Nanobody design against an alphaproteobacterial single-stranded DNA-binding protein

The target is a single-stranded DNA-binding protein from Alphaproteobacteria, possibly one domain of it. The site lies mostly on β-strands, with a helix and loops alongside. The binder is a 113-residue nanobody.

Target sequence: MIDNATFQIIGRIGNINTSDKVTRISLATDRPVKGEQDNWTTKTNWLSVTVFNEALRKRLKNSKVGKKGNKLIVQGSLQENNYEKNGETIYTTNLVAQDFDVIAFTSDSK

Starting binder: QVQLQESGGGLVQAGGSLRLSCAASGNTDSFYLMGWYRQAPGKEREFVAAINIFGGTVYADSVKGRFTISRDNAKNTVYLQMNSLKPEDTAVYYCASVSKGYWGQGTQVTVSS

Folding the sequences together gives this model.
Amino acid sequence: MIDNATFQIIGRIGNINTSDKVTRISLATDRPVKGEQDNWTTKTNWLSVTVFNEALRKRLKNSKVGKKGNKLIVQGSLQENNYEKNGETIYTTNLVAQDFDVIAFTSDSK
Amino acid sequence: QVQLQESGGGLVQAGGSLRLSCAASGNTDSFYLMGWYRQAPGKEREFVAAINIFGGTVYADSVKGRFTISRDNAKNTVYLQMNSLKPEDTAVYYCASVSKGYWGQGTQVTVSS
């Protein structure tokens, strides 16, 4: 099957929030934004990546891996995540991790 | 339970090319991302390139345009084509899955001026 809805994110770990069956990683990605008078500045996008896979969640519990400021590469799938609120369907998309790796440790890493 | 074996290093003059290979064997149940890292004498290991299972790539700025990462999923092998080599590319090159703690033994690349 050639159908494909995948993503790749390179960003820095902000928060990691773990519940019983799911972990969510906030990743900061910087993008250039053209300002006034042709000046360029940076805007930070915060993207939430959802992790269901237990092996990945276990790797994130390693304090050297799941450390705020580490730069990750994440590969995953885009998945529908619609829900009902006040009788209305809210259409959302989940960024679901399939794998990740650390491509740079924060400056206070060993 | 994954073993990583690098090959293809050697001595080359500046401007030359080398092709590194990394064969993965064992239990490769999450072989979606593989990366190349390098460590020059007296320096920390640094990221070089990574490739996902669909062929998406990312490169460190210092190698972009000169290095090409590729993969053969049937062989569980990742390649690094290194062109226009410079003396500052001299390092031990590792293939790795850092988050899993898997590293190859490394292959030496030496670029003479």
């Amino acid at each position: 099957m050639i159908d494909n809805a995948t993503f790749q994110i390179i960003g820095r770990i902000g928060n990691i929030n773990t519940s019983d069956k799911v972990t969510r990683i906030s990743l900061a990605t910087d993008r250039p934004v053209k300002g006034e008078q042709d000046n360029w500045t940076t805007k930070t996008n915060w993207l939430s990546v959802t992790v269901f896979n237990e092996a990945l969640r276990k790797r994130l519990k390693n304090s050297k891996v799941g450390k705020k400021g580490n730069k990750l590469i994440v590969q995953g799938s885009l998945q529908e995540n619609n829900y009902e609120k006040n009788g209305e369907t809210i259409y959302t998309t989940n960024l679901v991790a399939q794998d990740f790796d650390v491509i740079a440790f924060t400056s206070d890493s060993k | 339970q994954v073993q990583l074996q690098e090959s293809g290093g050697g001595l080359v003059q500046a401007g030359g090319s080398l092709r590194l290979s990394c064969a993965a064997s064992g239990n490769t149940d999450s072989f979606y991302l593989m990366g190349w890292y390098r460590q020059a004498p007296g320096k920390e290991r640094e990221f070089v390139a990574a490739i996902n299972i669909f062929g998406g790539t990312v490169y460190a700025d210092s190698v972009k345009g000169r290095f090409t990462i590729s993969r053969d999923n049937a062989k569980n092998t990742v390649y690094l084509q290194m062109n226009s080599l410079k003396p500052e590319d001299t390092a031990v090159y590792y293939c790795a899955s850092v988050s899993k703690g898997y590293w190859g033994q490394g292959t030496q690349v030496t670029v003479s001026s």

Numbering runs sequentially along each chain, not by an antibody scheme. All structures and binding changes here are computed predictions, not measurements.

At the start, the binder's Leu33 (CDR1), Val98 and Ser99 (CDR3), and Tyr37 (framework) make hydrogen bonds along the target strand from Asp99 to Val102. In CDR2, binder Asn52 hydrogen-bonds to target Gln8, and binder Val58 rests on target Ile10 and Ile73. Each design is compared with the working design, the best so far, which is initially the starting binder.

Design 1. The Leu33→Phe/Thr57→Ala form is predicted to grip the target about as tightly as the start. The new ring adds target Val74 and Asp101 to position 33's contacts, but the backbone hydrogen bond to target Asp99 goes, as do contacts from binder Tyr32, Asn52 and Phe54. Thr57 in CDR2 only grazed target Gln8, and alanine makes no steady contact. Gains and losses may cancel, and the working design stays.

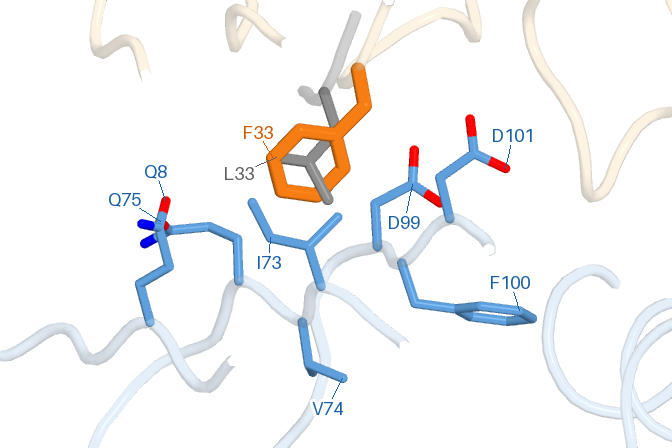
Leu33→Phe near target Ile73, Gln75 and Asp99, with the old side chain gray, the new one orange and target residues blue. In every panel, a dashed line is a polar contact in that particular model; the text goes by what most predictions agree on, which may be fewer bonds.

Design 2. For Asn52→Gln/Val98→Lys, the prediction is that binding is sharply down, with no reliable pose. Glutamine lengthens the side chain that hydrogen-bonded to target Gln8. Lysine puts a charge where valine lay against target Phe105. Either could be responsible.

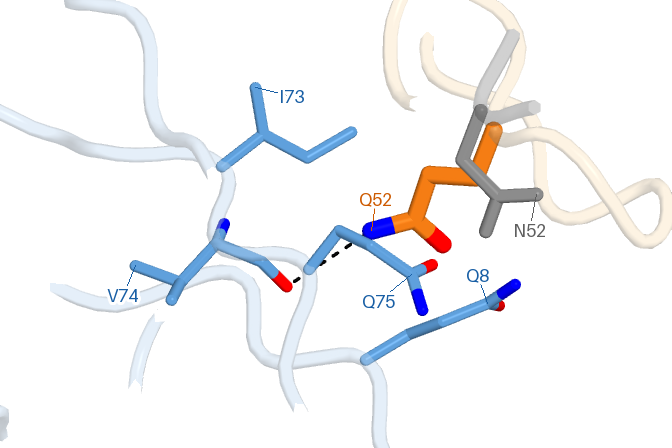
Asn52→Gln with target Gln8, Ile73 and Gln75.

Design 3. With Tyr32→His/Ser99→Arg, the modelled binder appears to bind far less tightly, and its placement is uncertain. Tyr32 in CDR1 covered target Gln98 and Asp99, while Ser99 hydrogen-bonded to target Arg59 and the backbone of target Phe100. Arginine would bring bulk and a like charge beside Arg59, though the histidine may also matter.

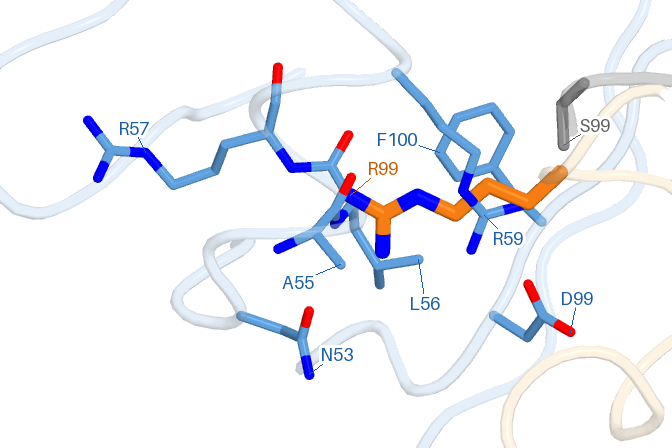
Ser99→Arg overlaid on the earlier pose, near target Leu56, Arg59 and Phe100.

Design 4. Carrying Ser99→Leu/Lys100→Tyr, the binder is expected to bind far worse than the working design. Tyrosine removes a positive charge that sat close to target Arg59, which sounds helpful, but leucine lacks serine's hydrogen-bonding hydroxyl. No dependable pose emerges, and the two effects cannot be separated.

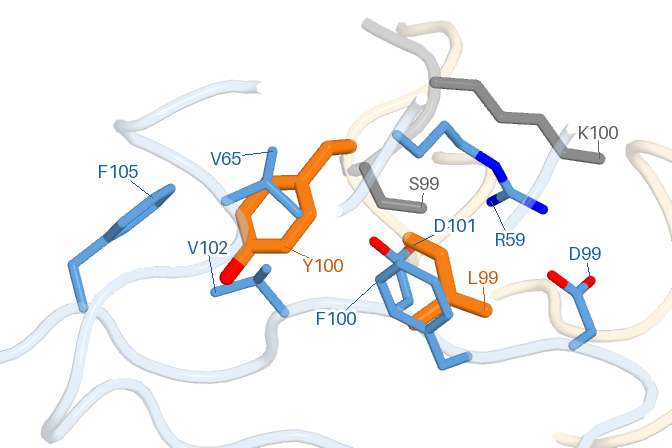
Ser99→Leu/Lys100→Tyr overlaid on the earlier pose, near target Arg59, Phe100 and Asp101.

Design 5. The Phe54→Val/Ser99→Arg form is predicted to grip much less tightly, with its position unresolved. Valine shrinks the CDR2 side chain that lay on target Thr6 and Gln75. The substitution shared with design 3 is Ser99→Arg, so suspicion falls there.

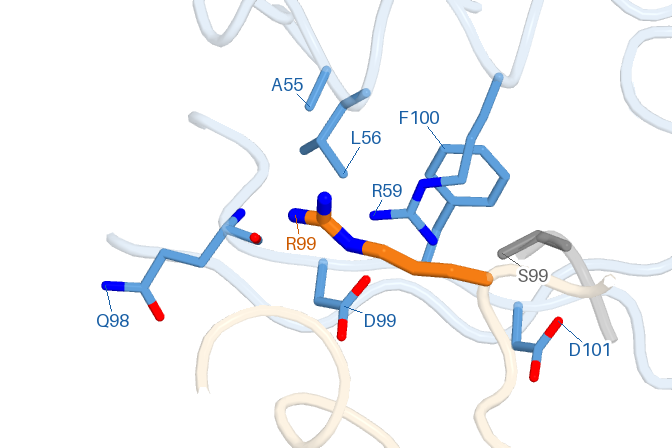
Ser99→Arg overlaid on the earlier pose, with target Arg59, Asp99 and Asp101.

Design 6. For Ser30→Gly/Leu33→Arg, computed binding is far down, and no convincing complex forms. Ser30 in CDR1 merely brushed target Asp99, whereas Leu33 sat against target Ile73 and Phe100. A charge at that partly hydrophobic spot is the likelier problem, although glycine could also loosen the loop.

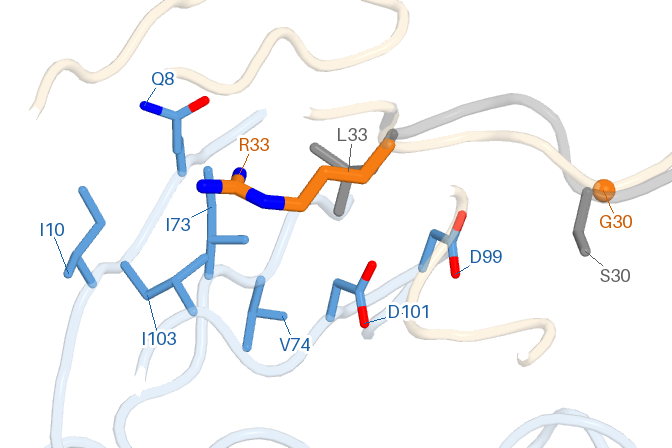
Ser30→Gly/Leu33→Arg overlaid on the earlier pose, near target Ile73, Asp99 and Asp101.

Design 7. With Ser99→Phe alone, the binder appears in the model to bind far less tightly and finds no settled pose. This isolates position 99. The ring cannot replace the hydroxyl's hydrogen bonds and is probably too large for the space by target Arg59 and Phe100, a reading that also fits designs 3 to 5.

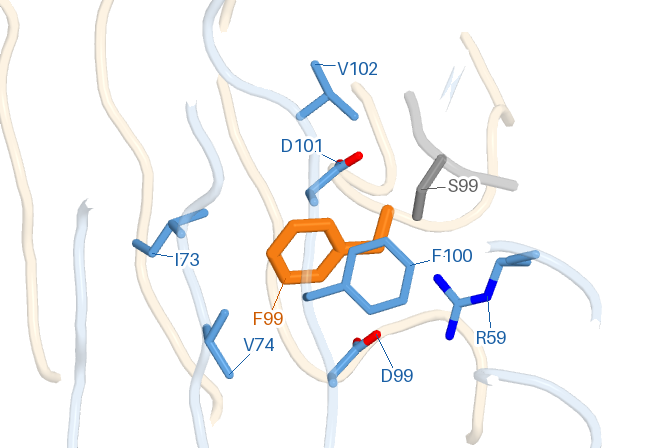
Ser99→Phe overlaid on the earlier pose, among target Arg59, Phe100 and Asp101.

Design 8. Carrying Ser97→Asp, the binder is predicted to bind far worse, and cannot be placed with confidence. This CDR3 serine only skimmed target Arg59 and Asp101, so lost contacts explain little. The new carboxylate may be repelled by Asp101 or may disturb the loop.

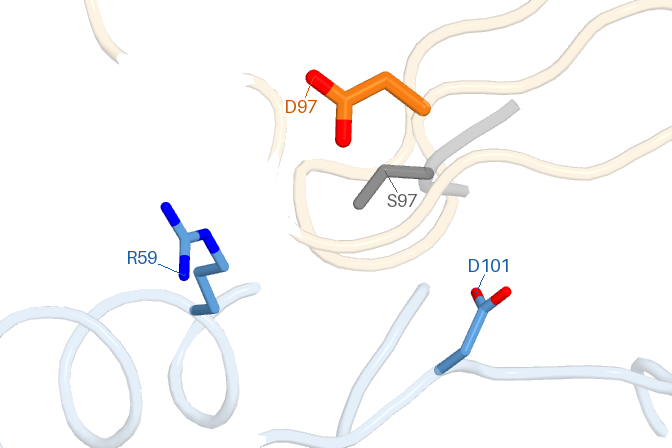
Ser97→Asp with target Arg59 and Asp101.

Design 9. The Val58→Asn/Val98→Gly form is expected to grip less tightly, and its pose is in doubt. Asparagine sets a polar group against target Ile10 and Ile73. Glycine removes the side chain touching target Phe105 and makes a hydrogen-bonded stretch of backbone more flexible. Both plausibly cost something.

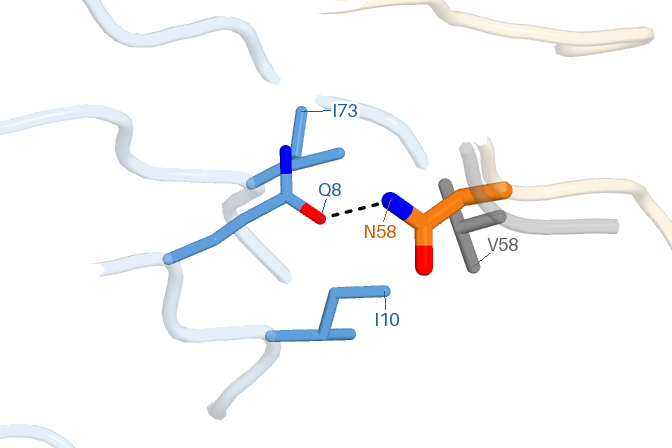
Val58→Asn with target Gln8, Ile10 and Ile73.

Design 10. For Leu33→Ile/Phe54→Tyr, predicted binding is up. Isoleucine keeps leucine's contacts, including the backbone hydrogen bond to target Asp99, and adds target Val74. Tyrosine lies on target Thr6 and Gln75 as phenylalanine did, while binder Val58 trades target Ile73 for Ile103. A β-branched residue may suit pairing with the target strand, but neither substitution is tested alone. This becomes the working design.

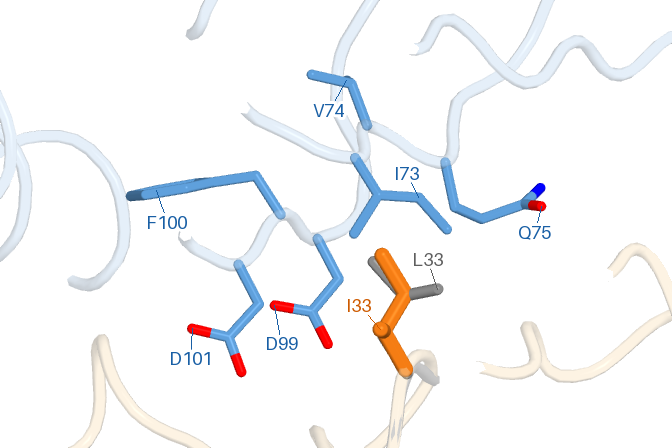
Leu33→Ile with target Ile73, Val74 and Asp99.

Design 11. With Val58→Phe, the modelled binder appears to bind more tightly still. The ring meets the same target residues, Ile10 and Ile103, and presumably covers their hydrophobic surface more fully. Nearby, binder Tyr54 leaves target Gln75 to hydrogen-bond with target Gln98, and the backbone of binder Thr57 bonds to target Gln8. Phe58 is carried forward.

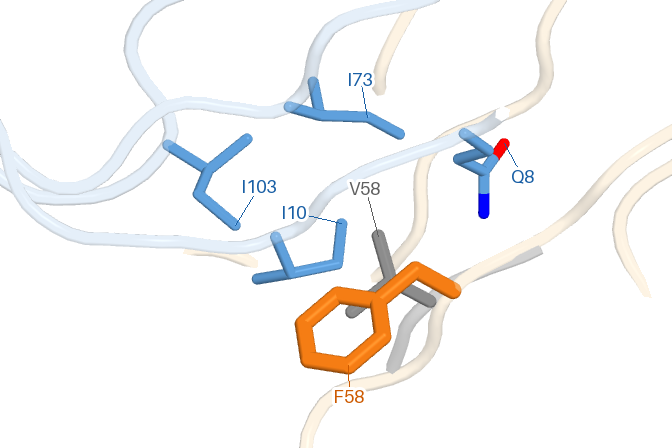
Val58→Phe with target Ile10, Ile73 and Ile103.

Design 12. Carrying Ala50→Phe, the binder is predicted to bind far worse than the working design. This CDR2 alanine hardly reached target Ile73, and the ring now presses on both Ile73 and Ile103. However, binder Ile33 loses target Val74, and binder Tyr54 gives up its bond to target Gln98 and returns to Gln75. The added bulk seems to push the neighbours out of place.

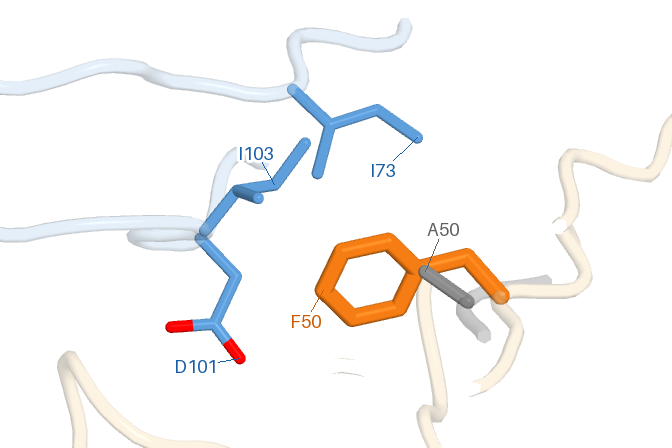
Ala50→Phe with target Ile73, Asp101 and Ile103.

Design 13. The Thr57→Lys/Ser99→Asn form is computed to grip far less tightly, without a trustworthy pose. Thr57 bonded to target Gln8 through its backbone, which lysine could in principle still do. Ser99 in the working design hydrogen-bonds to target Arg59, Asp101 and the Phe100 backbone. Even polar asparagine may be too large there, though the lysine is not cleared.

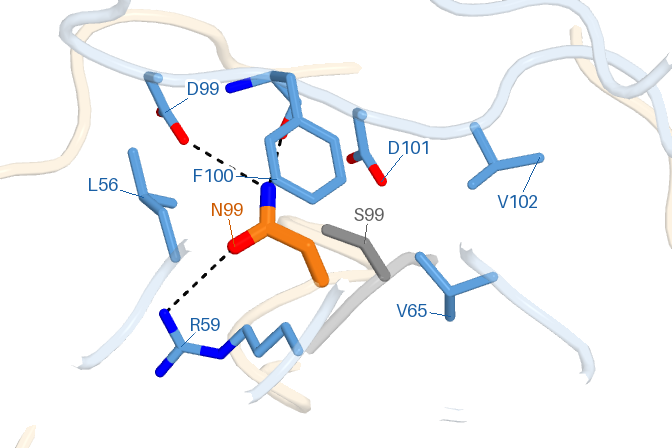
Ser99→Asn overlaid among target Arg59, Val65, Phe100 and Asp101.

Design 14. For Tyr32→Phe/Val98→Gly, expected binding is steeply down, and the docking is unclear. Phenylalanine drops the hydroxyl from a ring that lay on target Gln75, Gln98 and Asp99. Glycine again strips away the side chain facing target Phe105. Every replacement of binder Val98 has fared poorly, although always alongside another substitution.

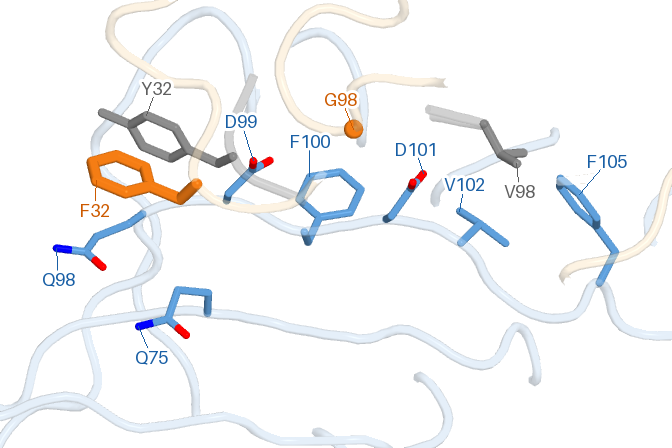
Tyr32→Phe/Val98→Gly with target Gln98, Asp99, Asp101 and Phe105.

Design 15. With Asn52→Asp/Ser97→Ile, the binder appears in the prediction to bind more tightly. Aspartate, similar in size to asparagine, keeps the hydrogen bond to target Gln8 and the contact with Gln75. Ile97, like serine, scarcely touches target Asp101. Binder Val98 gains target Val102 and binder Tyr54 regains Gln75, while binder Tyr32 and Ile33 shed some contacts. These shifts do not clearly explain the gain or assign it to either substitution. Both enter the working design.

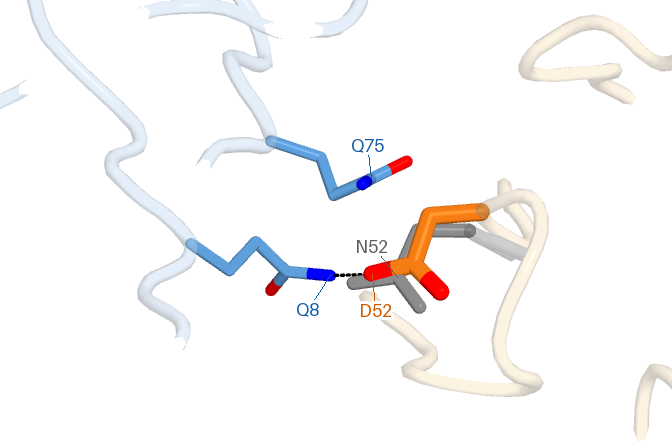
Asn52→Asp with target Gln8 and Gln75.

Design 16. Carrying Tyr32→Phe/Asp52→Ala, the binder is predicted to bind worse. Position 32 is now marginal with either ring, just brushing target Arg59 and Asp99. Alanine still touches target Gln75 but loses the hydrogen bond to Gln8, the likelier cause. Binder Phe58 also slides from target Ile103 toward Gln8 and Ile73.

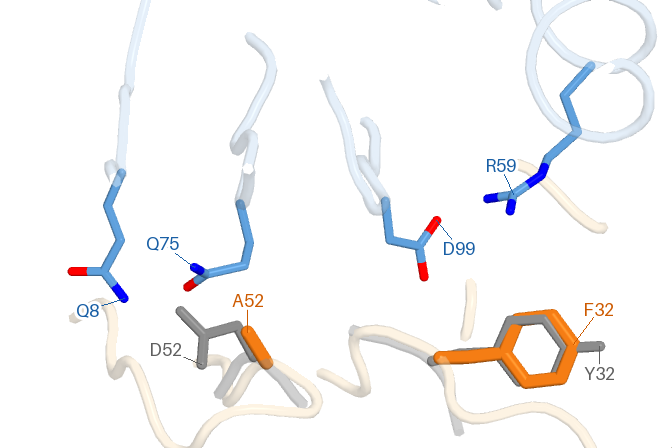
Tyr32→Phe/Asp52→Ala with target Gln8, Arg59, Gln75 and Asp99.

Design 17. The Tyr54→Trp/Phe58→Trp form is modelled as gripping less tightly. Trp54 adds target Gln98 to its contact with Gln75. Trp58 keeps target Ile10 and spreads onto Gln8, Ile73 and Gln75, but leaves Ile103. The larger rings touch more residues yet may fit less well, and either could be at fault.

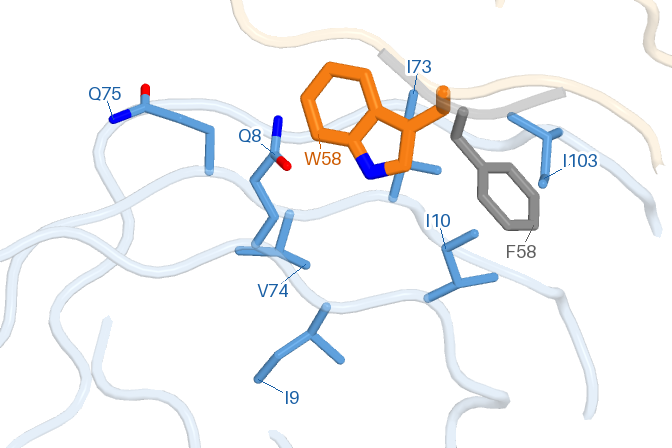
Phe58→Trp with target Gln8, Ile10, Ile73 and Ile103.

Design 18. For Ala50→Pro, computed binding is down. Proline reaches target Ile73 and Ile103, and binder Phe58 loses its hold on Ile103. As in design 12, enlarging position 50 seems to come at its neighbours' expense, and proline may also strain the backbone.

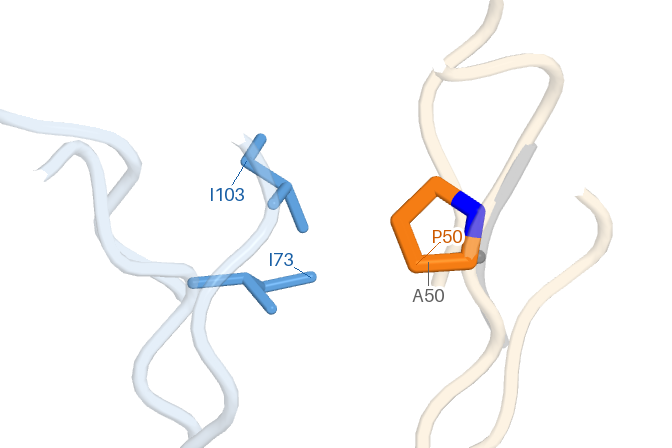
Ala50→Pro with target Ile73 and Ile103.

The best overall is design 15, which carries Leu33→Ile/Asn52→Asp/Phe54→Tyr/Val58→Phe/Ser97→Ile. It is predicted to bind far better than the start, with a confidently modelled interface.

Final binder: QVQLQESGGGLVQAGGSLRLSCAASGNTDSFYIMGWYRQAPGKEREFVAAIDIYGGTFYADSVKGRFTISRDNAKNTVYLQMNSLKPEDTAVYYCAIVSKGYWGQGTQVTVSS

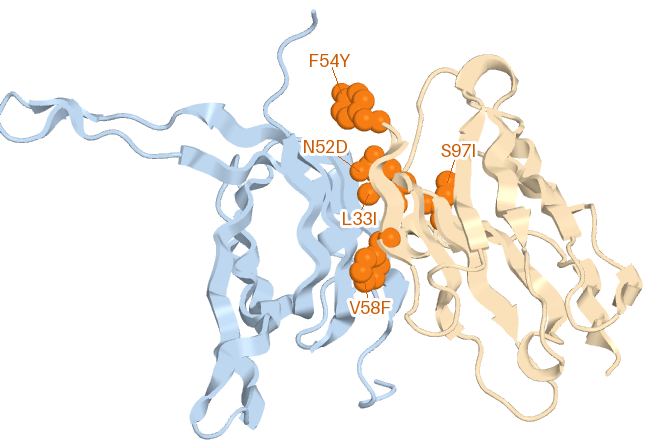
The final complex, with the target pale blue, the binder pale orange and side chains that differ from the start as orange spheres.

Against this target, the predictions favor a binder that keeps its hydrogen bonds along the strand from Asp99 to Val102, made by binder positions 33, 37, 98 and 99. Position 99 is best left as serine, whose small hydroxyl reaches target Arg59 and Asp101; every larger residue tried there comes with a large predicted loss. Branched hydrophobic side chains are favored at 33 (isoleucine, against target Ile73 and Phe100) and 98 (valine, against target Val102 and Phe105).

Over target Ile10 and Ile103, the predictions favor phenylalanine at binder position 58, with framework Phe47 also on Ile103 and a small alanine at 50. Target Gln8 appears to want a short hydrogen-bonding partner at binder position 52, and the best design sets Tyr54 against target Gln75. The changes to avoid are added bulk at binder positions 50 and 99 and aspartate at 97. On evidence from paired substitutions only, the predictions also disfavor positive charge at 33 or 98, glycine at 98, alanine at 52, and tryptophan at 54 and 58 together.